Researcher: What kind of surface does the binder cover on this glycerol-3-phosphate responsive antiterminator from Bacillaceae? The binder is a 63-residue minibinder.

Target: MSEKKKQSFTDMMKSPIIAAISSPKKLDEAMDSKCSIAFLMMGDVMSLPNYVKALQQAGMKVFVHLDFVEGVANDRSGVRYVARQAKPEGIISTKNQVIRYGKEEGMLTIQRFFLIDKSAIDKGIQMVESSRPDAVEILPGVIPKVINRLSEQTSLPLIAGGLIETLDEIQEALDAGAVAASCGSKKLWNSKV

Starting design: MTLEEMMEIALKLFEDNPEGRETIEIIFRDLEKRAKNGDYSDAVTRMAEDFFDYLIDYLRARQ

Computed backbone of the complex, before any changes:
């Protein structure tokens, strides 16, 4: 495996705050922000390539959450469409098979977990060992003890995702071992951490 | 299905899992706040549906 072409997820970050974009109305604000990474959590088969292109032209690295893209199936052909027509830097999914398909297409991959209870941590580790993603997004991102416990069990970059509304919550996630926090609040996108 | 209805169903499904119930309450209460703050309801609804589907799959894996 050639390592020269693969950029680590952490090498892309200029800010530990990731812009999670759930509405077309927020695209301009994300493009004008200090965030270097965008999580695109909306769109459809017709709009996706244009959204990715606009964000990339603004200098951002784009990760597409496939489950939120209408008209694109969560199968090998859907992942191939995203990789070859939209051409984002990577994809995000809760599904191991989507992560594997993304790796086959040479995209960076982010495995998403919900951490409901202690047994979900073990499940998350098993999924990571199976899919071997480039990073992990953890929901909810506002429970530092859980982030810290997971960081002790994996060397993969951890992203605190979802439900983050304050700068204090971002700082707590980073202190617990996350390398980044994703949030949908434009008020936070230009914050200094 | 409303956020309240999803939460009620999820809490019933986790009635024997106090730790899981606490996490479910945190997540759904936060989603309710986002809906009130004028964030796009479609995005909040999609987040809720994604979380709810995850809970169903989680329960199937434990059964």

Modeller: A nonpolar patch around the target's F114, I116, P140 and L163, bordered by acidic D67, E70, D117 and E165. The binder lays its second and third helices across it, with F14 reaching in from the first. Every structure here is computed, and every verdict on binding comes from a predicted score rather than a measurement.

Researcher: What does I26L do in the binder's second helix?

Modeller: It scores above the starting design and becomes the best design so far. Isoleucine has no steady target contact, whereas leucine grazes the target's L163, perhaps because it branches farther from the backbone. Binder M47 also gains contact with target M41, and binder Y54 with target T94.

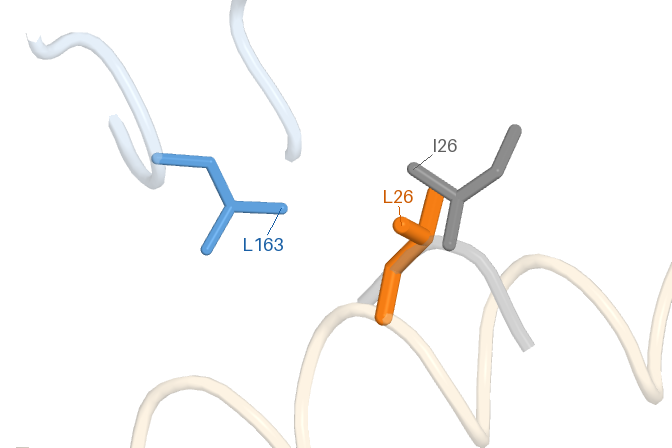
I26L beside target L163, with the old side chain gray, the new one orange and target residues blue. These views use one predicted model apiece and draw its polar contacts as dashes; the text counts only contacts that most of the models share.

Researcher: And Y54R, in the third helix?

Modeller: That scores far below the best design so far. The tyrosine rests on the target's T94 and F114, and with arginine the binder has no reliably predicted placement. A flexible, charged chain probably cannot replace a broad ring here.

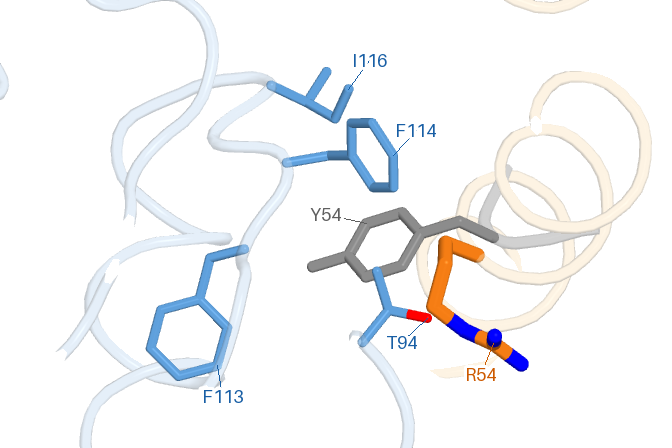
Y54R with target T94, F113, F114 and I116.

Researcher: How does R46I fare on the same helix?

Modeller: It is inferior by the score. Arginine hydrogen-bonds to the target backbone at D67 and V69 and lies against F68 and E70. Isoleucine keeps only F68, which suggests that this acidic edge suits a long hydrogen-bond donor.

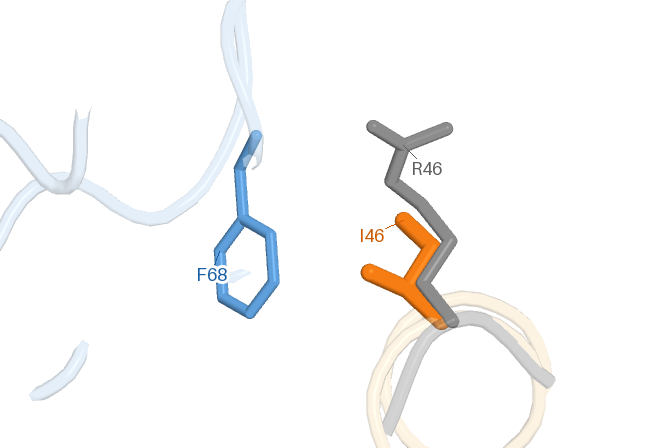
R46I near target F68, with the old binder laid onto the new pose.

Researcher: What about its neighbour, with M47L?

Modeller: The design falls far below the best so far. Methionine touches the target's M41 and F68, leucine only F68. An unbranched chain may fit better, though that small contact change hardly explains so large a drop.

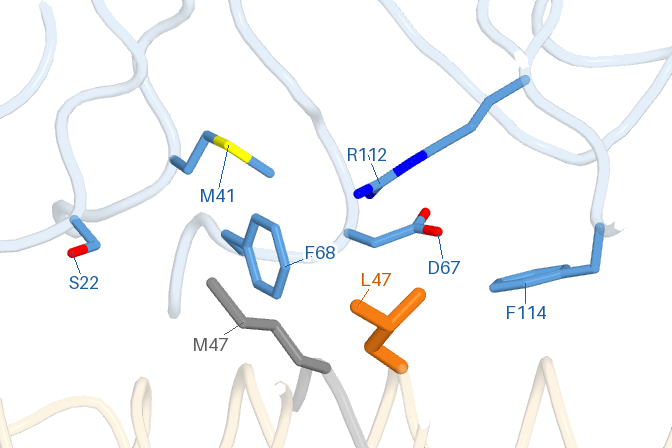
M47L with target S22, M41, D67, F68, R112 and F114.

Researcher: Suppose we combine K33R in the second helix with D39M in the following loop?

Modeller: K33R/D39M scores below the best design so far. Arginine preserves the salt bridge to target E165. Methionine trades the aspartate's salt bridge to target K26 for contact with S22, and binder M47 leaves target M41. The lost charge pair may matter, but the mutations' effects cannot be separated.

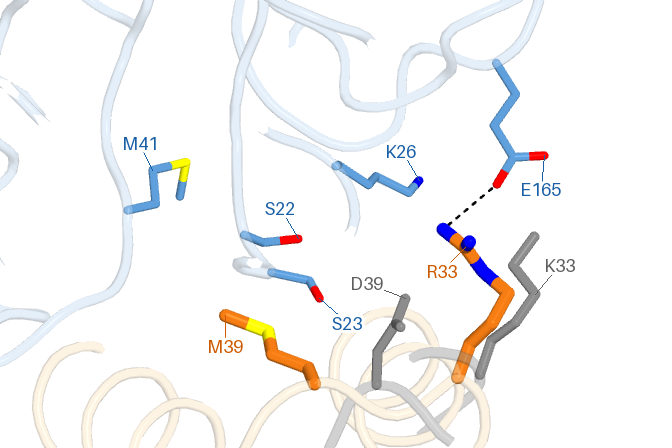
K33R/D39M with target S22, S23, K26, M41 and E165.

Researcher: What happens with F51R, in the third helix?

Modeller: By the score, it is inferior. Phenylalanine lies against both F114 and I116 on the target, while arginine retains just F114. It likely covers the nonpolar patch less well and puts a charge where water is scarce.

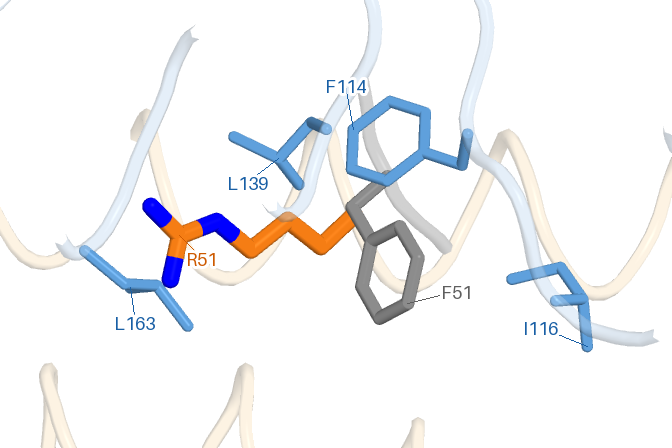
F51R with target F114, I116, L139 and L163.

Researcher: And A43G, earlier in that helix?

Modeller: It also scores below the best design so far. Alanine brushes the target's S22, M41 and M42, whereas glycine only skims F68, and binder Y58 stops resting on target D117. Removing the methyl group may loosen both the local fit and the helix.

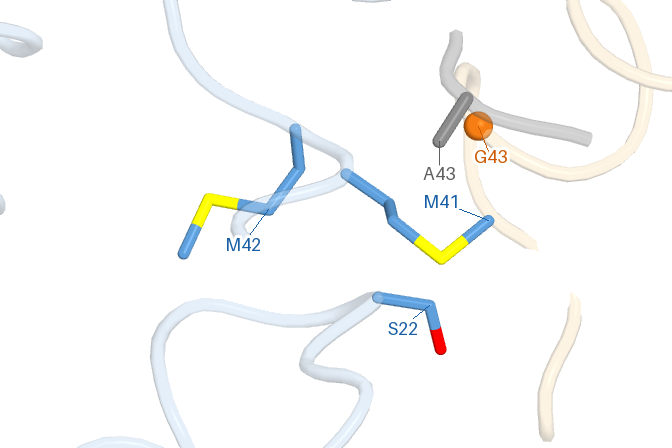
A43G with target S22, M41 and M42.

Researcher: How about F14L/R62T, in the first helix and at the binder's tail?

Modeller: The pair is inferior by the score. Leucine only just reaches target I116, which phenylalanine lies against, and threonine gives up the arginine's salt bridge to target D117. The binder's K33 also loses target E165, and its M47 loses M41. Either mutation could be responsible.

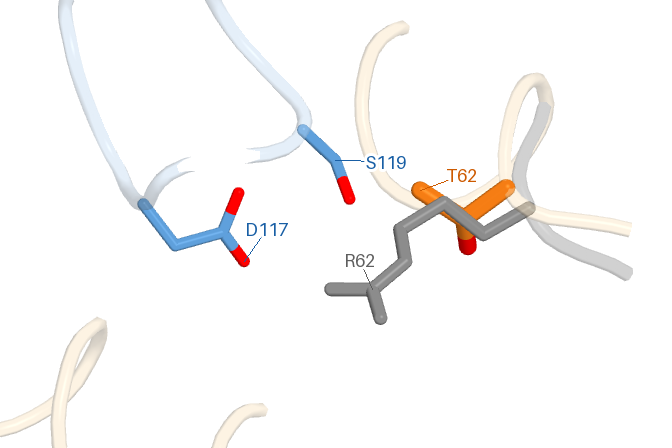
R62T with target D117 and S119.

Researcher: What does L26I/F51A give?

Modeller: A design far below the best so far, with no dependable predicted pose. It gives up leucine's light touch on target L163 and the ring covering target F114 and I116. The starting design binds in the model with I26, so losing the ring is the likelier cause.

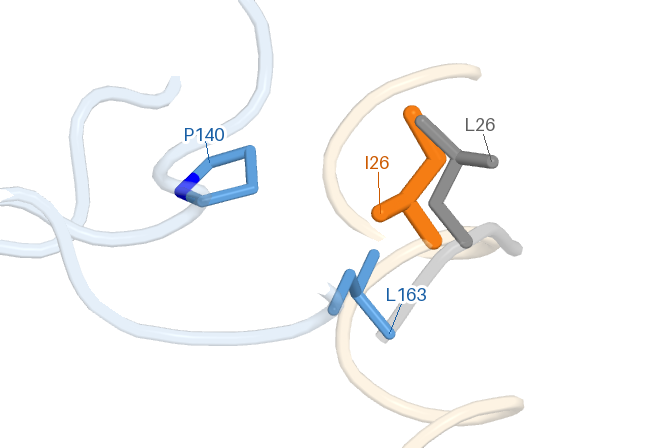
L26I with target P140 and L163.

Researcher: And D50E, in the third helix?

Modeller: It is superior by the score and joins I26L in the best design so far. Both acids form a salt bridge with target R112, and both sit near the like-charged D67. Glutamate's extra methylene apparently supplies useful reach, since it hydrogen-bonds to the target's H65 and lies against F68, T94 and F114. The gain comes despite binder T23 losing target P140 and binder M47 losing M41.

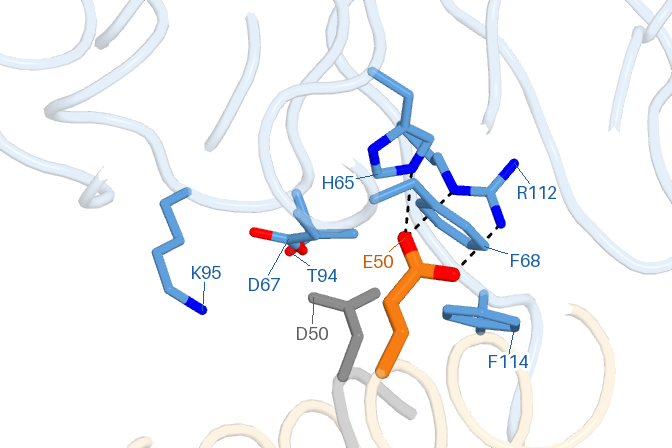
D50E with target H65, D67, F68, T94, K95, R112 and F114.

Researcher: What about L55M, farther along that helix?

Modeller: That scores below the design with I26L/D50E. Leucine sits against target I116, while methionine makes only glancing contact. Binder E50 gains packing with target R112, but binder Y54 loses its hydrogen bond to the target's F114 backbone. Leucine's compact shape may hold this cluster together better.

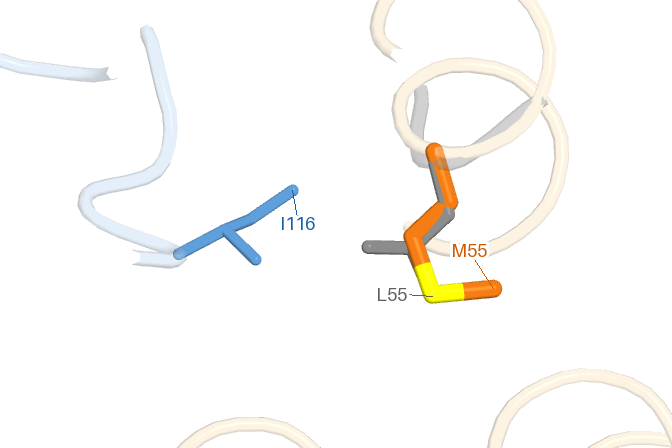
L55M beside target I116.

Researcher: How does D39E/R62L do, in the loop and at the tail?

Modeller: It scores above the best design so far, and both mutations are carried forward. In these models, neither acid at 39 holds a steady target contact. At 62, a hydrogen bond to target S119 gives way to light contact with S119 and K123. Binder Y40 now settles on the target's S23 and P24, which may help, but neither mutation can take the credit alone.

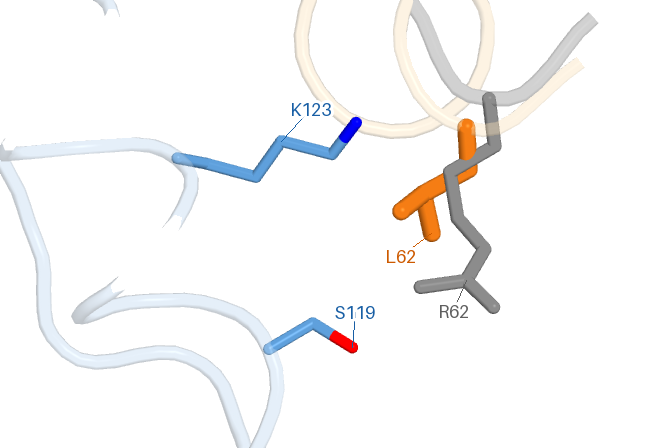
R62L with target S119 and K123.

Researcher: What of D30L, in the second helix?

Modeller: The result is inferior by the score. Leucine keeps contact with target L163 and removes a like charge near E165, and binder I27 and R34 gain target P140 and L163, respectively. However, binder L26 loses target L163, Y40 loses P24 and A43 loses S22. A shift in the binder's seating may outweigh the relief from repulsion.

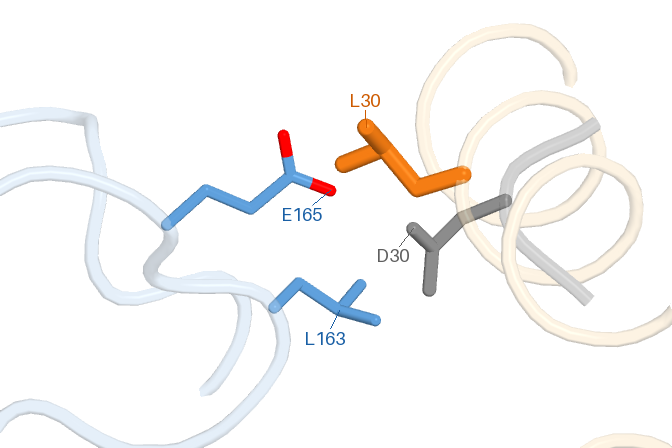
D30L with target L163 and E165.

Researcher: And I27M, a turn earlier?

Modeller: It scores about level with the best design so far, so isoleucine stays. Isoleucine touches target F114, and methionine adds P140 and L163. The wider contact brings no predicted gain, possibly because ordering a flexible chain has a cost.

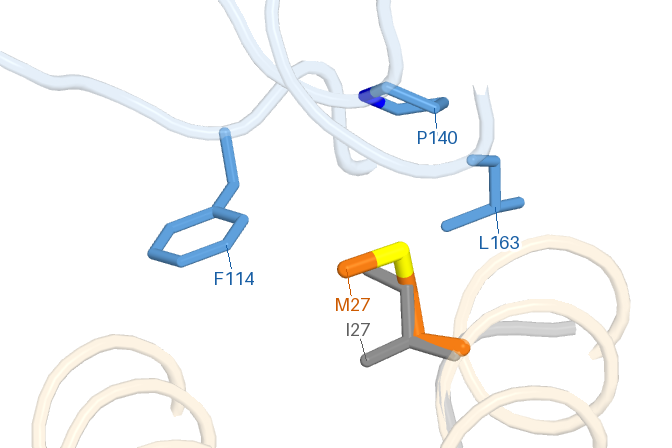
I27M with target F114, P140 and L163.

Researcher: What does A10L/A61S do, in the first helix and near the tail?

Modeller: It comes in below the best design so far. Neither residue at 10 has a steady target contact. At 61, a slight touch on target K123 becomes a backbone hydrogen bond. Binder Y58 gains target S119, but E19 loses packing with target K118 and Y54 with I116. Those losses may matter, though their source is unclear.

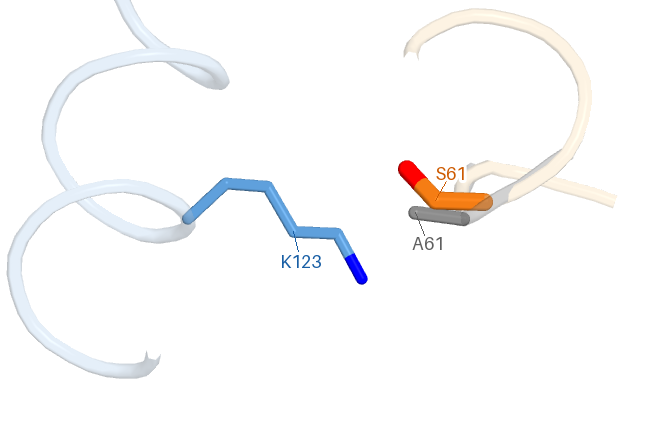
A61S beside target K123.

Researcher: And D30E/E50Y, across the second and third helices?

Modeller: That design is inferior by the score. E30 still touches target L163 and remains near E165. Tyrosine keeps the hydrogen bond to target H65 and much of the packing, but forfeits the R112 salt bridge. Binder E39 gains a bridge to target K26, while binder A43 and Y58 lose target S22 and K123. The missing R112 pairing is a plausible cause, but it is not isolated.

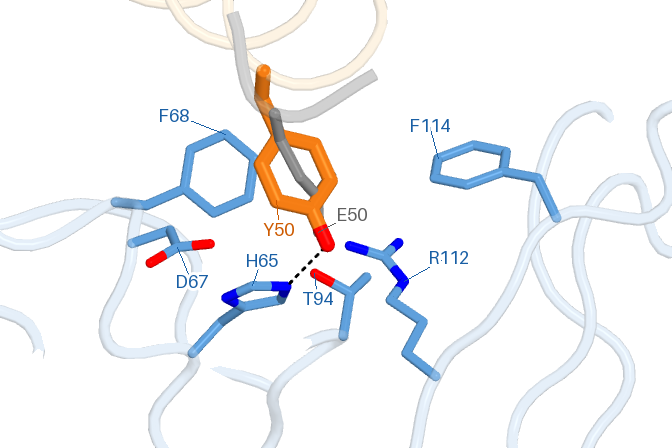
E50Y with target H65, D67, F68, T94, R112 and F114.

Researcher: Which design is best overall?

Modeller: The one carrying I26L/D39E/D50E/R62L. It scores far above the starting design, and its interface is confidently predicted.

Final design: MTLEEMMEIALKLFEDNPEGRETIELIFRDLEKRAKNGEYSDAVTRMAEEFFDYLIDYLRALQ

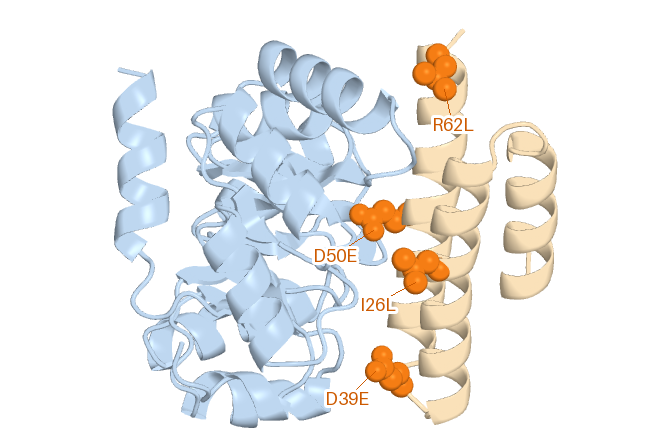
The final complex, with the target pale blue, the binder pale orange and side chains that differ from the start as orange spheres.

Researcher: So what does this target want from a binder?

Modeller: The predictions favor nonpolar cover for the target's F114 and I116, with binder rings at 51 and 54 and leucine at 55, supported by F14 and I27. They also favor binder leucine at 26 beside target L163, methionine at 47 against F68, and alanine at 43 by S22.

At the rim, they favor binder glutamate at 50, reaching target H65 and R112, and arginine at 46, along F68 and E70. The best design also keeps binder K33 paired with target E165, and N17 and Y58 hydrogen-bonded to target D117. E39 and L62 are supported only as a pair.

The predictions argue against arginine in place of the central rings, shorter side chains at 43 or 46, and exchanging leucine and methionine at 47 or 55. Adding contacts or removing a repulsive charge is not enough in itself to improve predicted binding.